Scientist: The binder covers a helical surface of Sporomusa FlgN, where charged side chains surround a hydrophobic patch. Our starting point is an antibody Fv, numbered sequentially along each chain.

Target: MGQGEDARSCLQRKLEILEEIAAKTETLCRFIPDRKMTGIGRVLRERNVLIDALAAVNAELTGTLAWKSVPDIEPLRQEAAGKQRQILERSRQVLQQAIEEKACIAAELKKSRVHRQVRNQYVTPYKSMLPGCRFNKKG

Starting design: VH: EVQLQQSGPELEKPGASVKISCMASGYTFTKFFMNWVKQSNGKSLEWIGNILPIANYVRYNQKFKDKATLTVDKSSSTAYMQLKSLTSEDSAVYYCARGGIFGGPGGAMDYWGQGTSVTVSS VL: DIVMTQSPATLSVTPGDRVSLSCRASQSDVGEVHWYQQKSHESPRLLIKYNNPVGIPSRFSGSGSGSDFTLSINSVEPEDVGVYYCQNDYELPLTFGSGTKLEIK

Folding the sequences together gives this model.
């Protein structure tokens, strides 16, 4: 297998990892309005691990010196770049939904004199959650 | 019919190295983390580390990072663990176990190999 | 590292008993845990994933969150003899409890 096949294989693996990140992001979108806080935390941690795995594949691709001259590589590269952009935009939307739901939870907890804060969108879910507040998942 | 078939028992001298294999079948090998777990004295379970084959992404328990090396051969759907500089403390049963961040949840290990006994004679 | 403490170390029961196996994490807020059964001369088998059964008899259930977790067997069968381990996956390294041996009187 030549240098072109190595680079093509690497981009195909990158696309597979991106598809899984997208799937995890959509799971977050479903969990947030249902306030599945334990599940949100797990999916965020899983998604972060996939982001780290993506970085490992990117480093492998960068080490493949001739990848730019591989025949027909440009469409695959553009597909990966496009998918990455879609994931970033979707992640922004999911973050906004989480911020709105956090505000809703905080208002409920203010009545009970208990507050929780979201420190990072990729880490630690909400651990305490009160029913009764809904999040518009179409946002 | 997920199956993880490990290599057979090892008897080694102190200072030697051993390489244990774990051949996977019945699922897409590259999409699941493969974990390695040490069981000492038939009781104590310790996570050694795992590897995601699609990315060659390895994570180690710090306790084992200078003892174990995890690799994969994607073409044969086989994971490997090499243990170096063996001592009597390395005598144990070693398992491979499928995890599931890629294509599944968390660090749960839903399928296990049969185990490989390593005995280091002094 | 998160230490998982299991109690009791050994539990001797009569078939039909309802039993509870305890697992405690050294940190609060570690979410939920996984439970494994290991029978003599066998590999561990995943029973409970985040308090949810994984294709196992309905008499098994997992509960708890944060730092205190319980595996319940609502009517012990002779085939349930073995060692039970809890496992956290909140952070690396993944860690297991020391196990509870379930045996029949």
């Amino acid at each position: 297998m030549g240098q072109g096949e190595d680079a093509r294989s690497c981009l195909q693996r990158k696309l597979e990892i991106l598809e899984e990140i997208a799937a995890k992001t959509e799971t977050l979108c479903r969990f947030i309005p249902d306030r599945k806080m334990t599940g949100i935390g797990r999916v965020l941690r899983e998604r972060n691990v996939l982001i780290d795995a993506l970085a490992a594949v990117n480093a492998e691709l960068t080490g493949t010196l001739a990848w730019k001259s591989v025949p027909d590589i440009e469409p695959l590269r553009q597909e990966a770049a496009g998918k990455q952009r879609q994931i970033l935009e979707r992640s922004r939307q999911v973050l906004q939904q989480a911020i709105e739901e956090k505000a809703c939870i905080a208002a409920e907890l203010k009545k009970s004199r208990v507050h929780r804060q979201v420190r990072n969108q990729y880490v630690t879910p909400y651990k305490s959650m009160l029913p009764g507040c809904r999040f518009n998942k179409k946002g | 019919e997920v199956q993880l078939q490990q290599s057979g028992p090892e008897l080694e001298k102190p200072g030697a190295s051993v390489k244990i294999s774990c051949m996977a079948s019945g699922y897409t090998f590259t999409k699941f983390f493969m974990n390695w777990v040490k069981q000492s004295n038939g009781k104590s379970l310790e996570w050694i580390g795992n590897i995601l084959p699609i990315a060659n992404y390895v994570r180690y328990n710090q306790k084992f990072k200078d003892k174990a090396t995890l690799t994969v051969d994607k073409s044969s759907s086989t994971a490997y663990m090499q243990l170096k500089s063996l001592t009597s403390e390395d005598s144990a049963v070693y398992y491979c176990a499928r995890g599931g961040i890629f294509g599944g949840p968390g660090g749960a290990m839903d399928y296990w190999g049969q185990g490989t006994s390593v005995t280091v004679s002094s | 590292d998160i230490v998982m403490t299991q109690s009791p170390a050994t539990l001797s029961v009569t078939p039909g008993d309802r039993v509870s196996l305890s697992c405690r994490a050294s940190q609060s807020d570690v979410g939920e845990v996984h439970w494994y059964q290991q029978k003599s001369h066998e590999s561990p088998r995943l029973l409970i994933k985040y308090n949810n059964p994984v294709g196992i008899p309905s008499r098994f259930s997992g509960s708890g969150s944060g730092s205190d977790f319980t595996l319940s067997i609502n009517s012990v069968e002779p085939e349930d003899v073995g060692v039970y381990y809890c496992q956290n996956d909140y952070e690396l390294p993944l860690t297991f409890g020391s196990g509870t041996k379930l045996e029949i009187k």

Colleague: The target's I17, V49, L50 and A53 form that patch, with E16, E20, E46, D52, R13, R42 and R45 around it. All structures and binding outcomes here are computed, not measured. We compare each design with the reference, the best so far.

Scientist: What does heavy-chain R59Y do in CDR-H2?

Colleague: It is predicted to weaken binding greatly. R59 lies against the target's V49, and with tyrosine no reliable pose emerges. A rigid ring may not fit where the flexible arginine does.

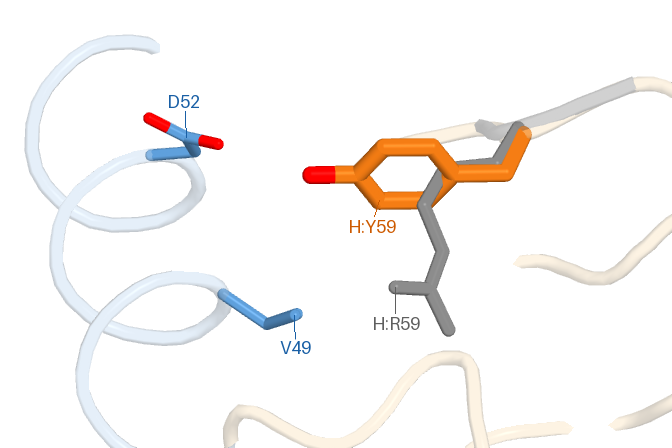
Heavy-chain R59Y laid onto the earlier pose near target V49 and D52, with the old side chain gray, the new orange and target residues blue. In every panel, a dashed line is a polar contact in that particular model; a bond that most other predictions lack is treated as absent in the text.

Scientist: And heavy-chain G106Y, in CDR-H3?

Colleague: Predicted binding is about unchanged. Glycine only grazes the target's E46, while tyrosine rests against R45. But the pose shifts, and contacts disappear, including light-chain Y90 against that same R45. The gain and losses may cancel.

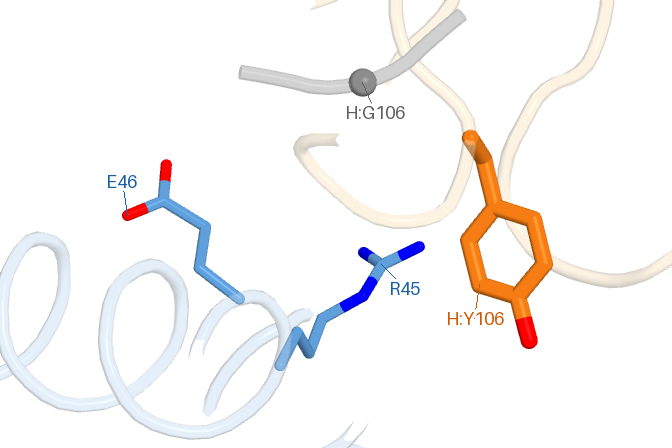
Heavy-chain G106Y with target R45 and E46.

Scientist: What about light-chain V30F, in CDR-L1?

Colleague: It is expected to make little difference. Neither side chain touches the target consistently, so the ring adds no interface. Heavy-chain F102 also loses contact with the target's I17.

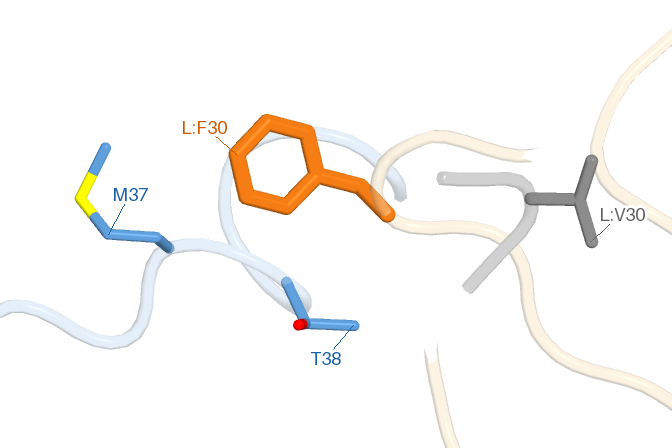
Light-chain V30F, with the old binder laid onto the new pose, near target M37 and T38.

Scientist: How does heavy-chain Y57D fare in CDR-H2?

Colleague: That design is predicted to bind much worse. Tyrosine covers the target's D52 and A53, whereas the aspartate design has no dependable pose. Removing the ring and putting a negative charge near D52 could both contribute.

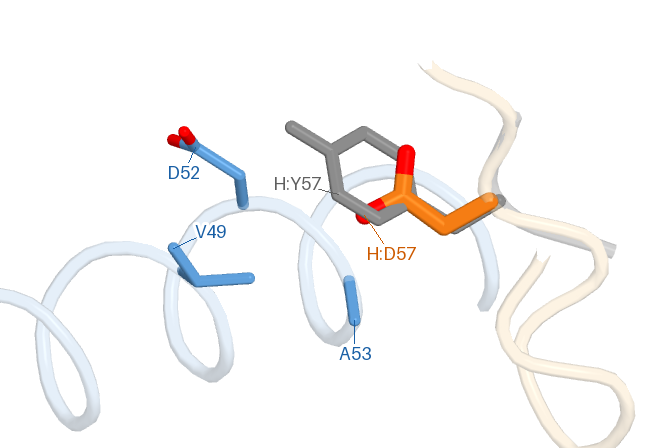
Heavy-chain Y57D laid onto the earlier pose near target V49, D52 and A53.

Scientist: What happens with nearby heavy-chain A55Q?

Colleague: It is expected to hurt badly. Alanine sits against the target's A53, and glutamine leaves the pose uncertain. A long polar side chain probably lacks room there.

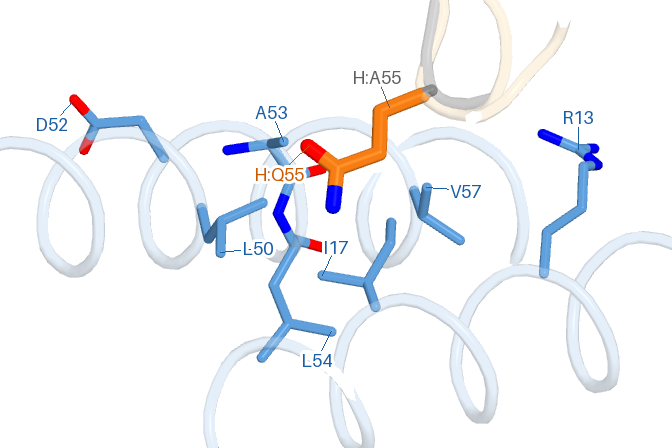
Heavy-chain A55Q laid onto the earlier pose among target R13, I17, L50, A53 and neighboring residues.

Scientist: And heavy-chain A55G?

Colleague: This too is predicted to weaken binding sharply, again without a trustworthy pose. Glycine removes the methyl group touching the target's A53 and may loosen the loop. Together, these mutations suggest a snug site suited to alanine.

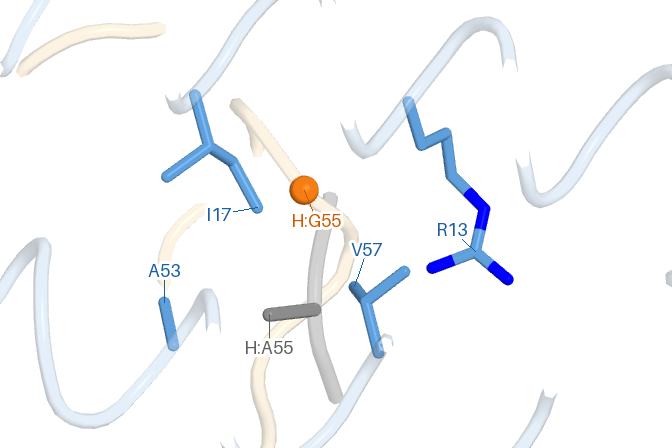
Heavy-chain A55G with target R13, I17, A53 and V57.

Scientist: What comes of heavy-chain P105E, in CDR-H3?

Colleague: It is predicted to strengthen binding, and becomes the reference. Both proline and glutamate merely brush the target's E46, so the contacts don't explain the gain. Replacing proline might let the loop settle differently.

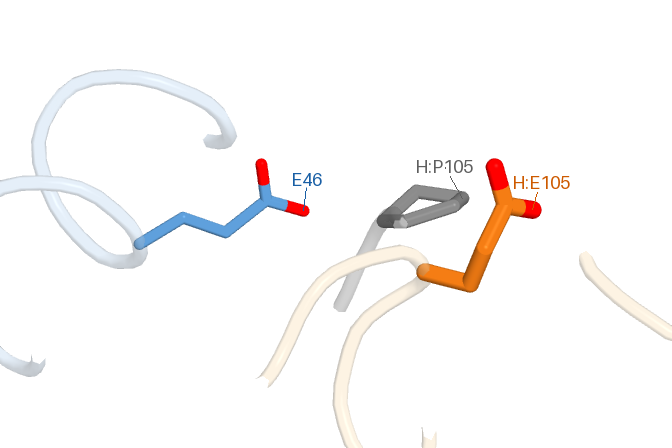
Heavy-chain P105E with target E46.

Scientist: With E105 in place, what about light-chain D89N in CDR-L3?

Colleague: The design is predicted to bind about as well. Either residue makes only marginal contact with the target's R45, so the charge seems dispensable. Light-chain Y90 loses its backbone hydrogen bond to R45 with little apparent cost.

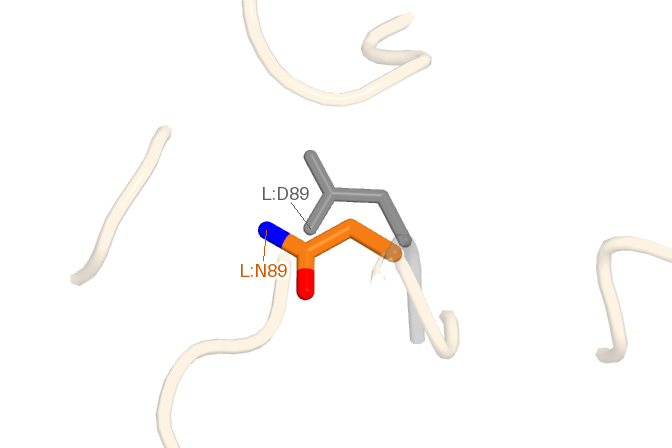
Light-chain D89N, with no target residue close enough to draw.

Scientist: How about heavy-chain F102I, in CDR-H3?

Colleague: It is predicted to bind worse. Phenylalanine spans the target's I17, E20 and L50, while isoleucine keeps only E20. Heavy-chain K31 also loses its salt bridge to E16, and heavy-chain R59 leaves V49. The ring's reach seems to matter beyond simple hydrophobicity.

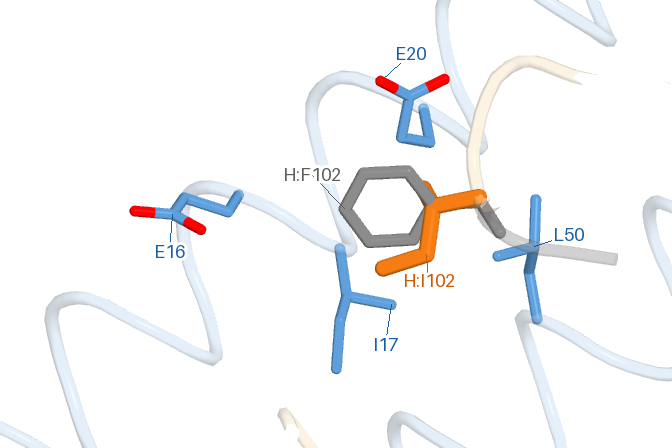
Heavy-chain F102I with target E16, I17, E20 and L50.

Scientist: What does heavy-chain T30R do in CDR-H1?

Colleague: It is expected to help, and joins E105 in the reference. Threonine has no lasting target contact, whereas arginine forms a salt bridge with the target's E16. Its length and charge suit that acidic edge, though this doesn't prove the bridge causes the gain.

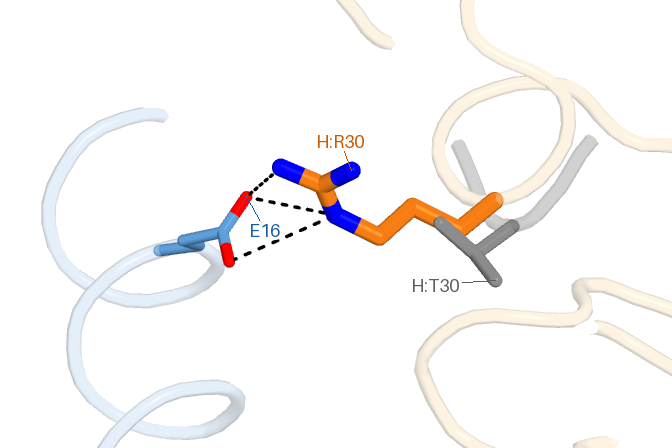
Heavy-chain T30R with target E16.

Scientist: And heavy-chain G100L, in CDR-H3?

Colleague: That mutation is predicted to weaken binding severely. Neither residue holds a target contact, but the pose moves. Heavy-chain F102 trades the target's E20 for K24 and E46, heavy-chain G103 gains a backbone hydrogen bond to E46, and heavy-chain K31 and R59 lose their links to E16 and V49. Glycine may permit a loop shape that leucine cannot.

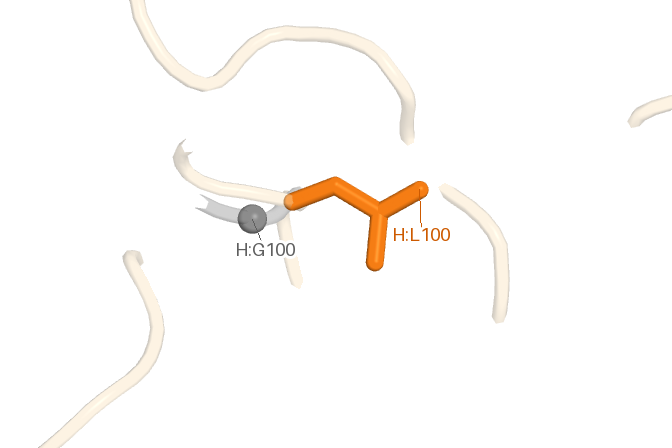
Heavy-chain G100L, with no target residue close enough to draw.

Scientist: Back in CDR-H2, what about heavy-chain Y57I?

Colleague: It is expected to hurt. Tyrosine now reaches the target's A56 as well as D52 and A53, but isoleucine misses A56. Heavy-chain K31's salt bridge to E16 becomes a simple contact, and heavy-chain R59 leaves V49. As with aspartate, losing the broad ring appears costly.

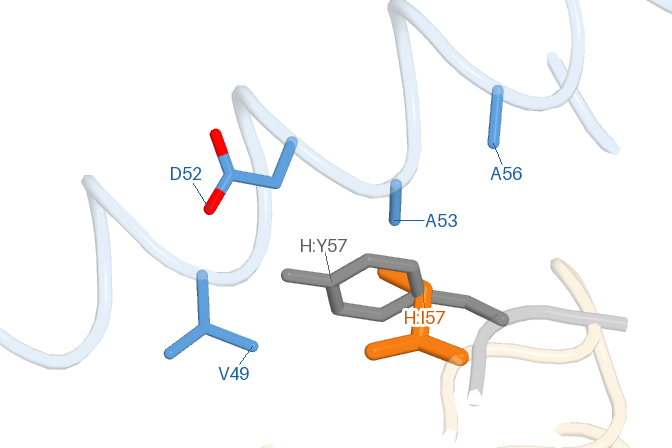
Heavy-chain Y57I with target V49, D52, A53 and A56.

Scientist: How does heavy-chain G99V fare in CDR-H3?

Colleague: This design is predicted to bind better and becomes the reference, retaining R30 and E105. Neither glycine nor valine contacts the target steadily, so the interface offers no direct explanation. Valine may brace the base of the loop.

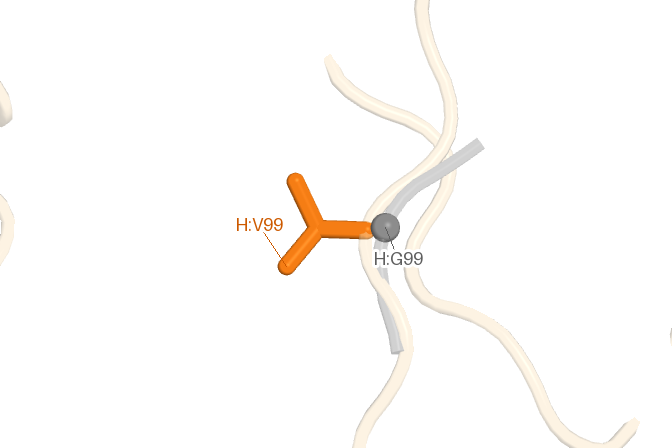
Heavy-chain G99V, with no target residue close enough to draw.

Scientist: What about heavy-chain F33Y, in CDR-H1?

Colleague: It is predicted to bind far worse. Phenylalanine rests on the target's V49, and tyrosine yields no credible pose. The added hydroxyl may be crowded, or buried without a hydrogen-bond partner.

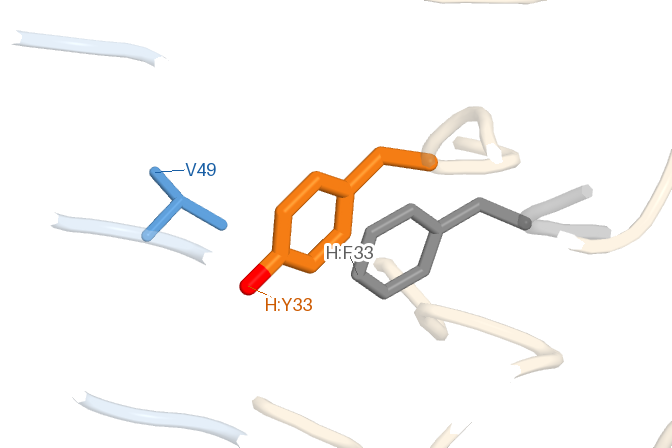
Heavy-chain F33Y with target V49.

Scientist: And heavy-chain F33L?

Colleague: Predicted binding stays roughly level. Leucine loses steady contact with the target's V49, and heavy-chain K31 loses its bridge to E16. Perhaps in compensation, heavy-chain Y57 hydrogen-bonds to D52 and light-chain D89 forms a salt bridge with R45. A smaller nonpolar residue seems tolerable here.

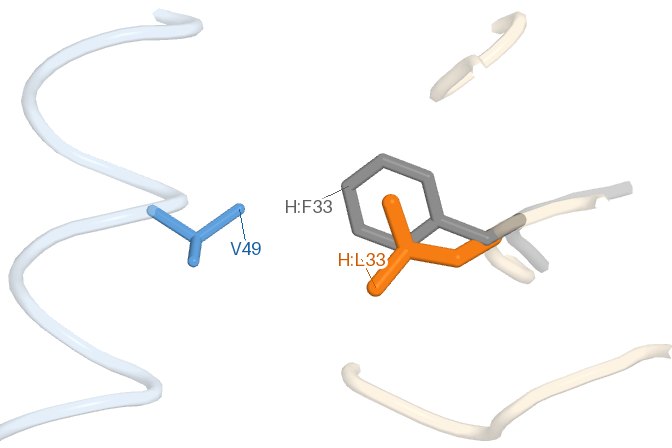
Heavy-chain F33L with target V49.

Scientist: What happens with heavy-chain R30I?

Colleague: It is expected neither to help nor to hurt appreciably, so R30 stays. Isoleucine gives up the salt bridge to the target's E16 and makes no stable contact instead. That bridge therefore looks unnecessary in this reference, and arginine's earlier advantage over threonine may have another cause.

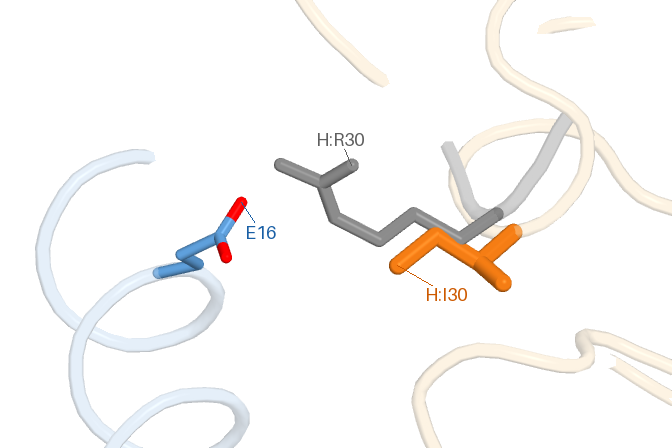
Heavy-chain R30I with target E16.

Scientist: Which design is best overall?

Colleague: The one carrying heavy-chain T30R, G99V and P105E. It is predicted to bind far better than the start, with a well-defined interface.

Final design: VH: EVQLQQSGPELEKPGASVKISCMASGYTFRKFFMNWVKQSNGKSLEWIGNILPIANYVRYNQKFKDKATLTVDKSSSTAYMQLKSLTSEDSAVYYCARVGIFGGEGGAMDYWGQGTSVTVSS VL: DIVMTQSPATLSVTPGDRVSLSCRASQSDVGEVHWYQQKSHESPRLLIKYNNPVGIPSRFSGSGSGSDFTLSINSVEPEDVGVYYCQNDYELPLTFGSGTKLEIK

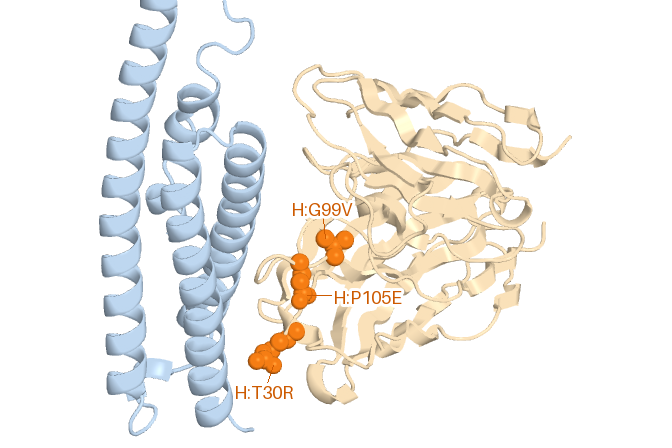
The final complex, with the target pale blue, the binder pale orange and side chains that differ from the start as orange spheres.

Scientist: So what does this target want from a binder?

Colleague: The predictions favor close-fitting cover for its hydrophobic patch. On the heavy chain, that means aromatic F102 over target I17 and L50, aromatic Y57 across D52, A53 and A56, small A55 against A53, and nonpolar phenylalanine or leucine at position 33 near V49. Flexible R59 also meets V49, while I54 and I101 add hydrophobic contacts, though neither is varied here.

Around the edge, heavy-chain R30 and K31 pair with target E16, although neither bridge appears essential. Light-chain E32 and Y50 meet R42, and light-chain Y90 meets R45. In CDR-H3, the predictions favor V99, G100 and E105, possibly for loop shape.

On the heavy chain, they argue against tyrosine at 33 or 59, glycine or glutamine at 55, leucine at 100, and giving up the rings at 57 and 102.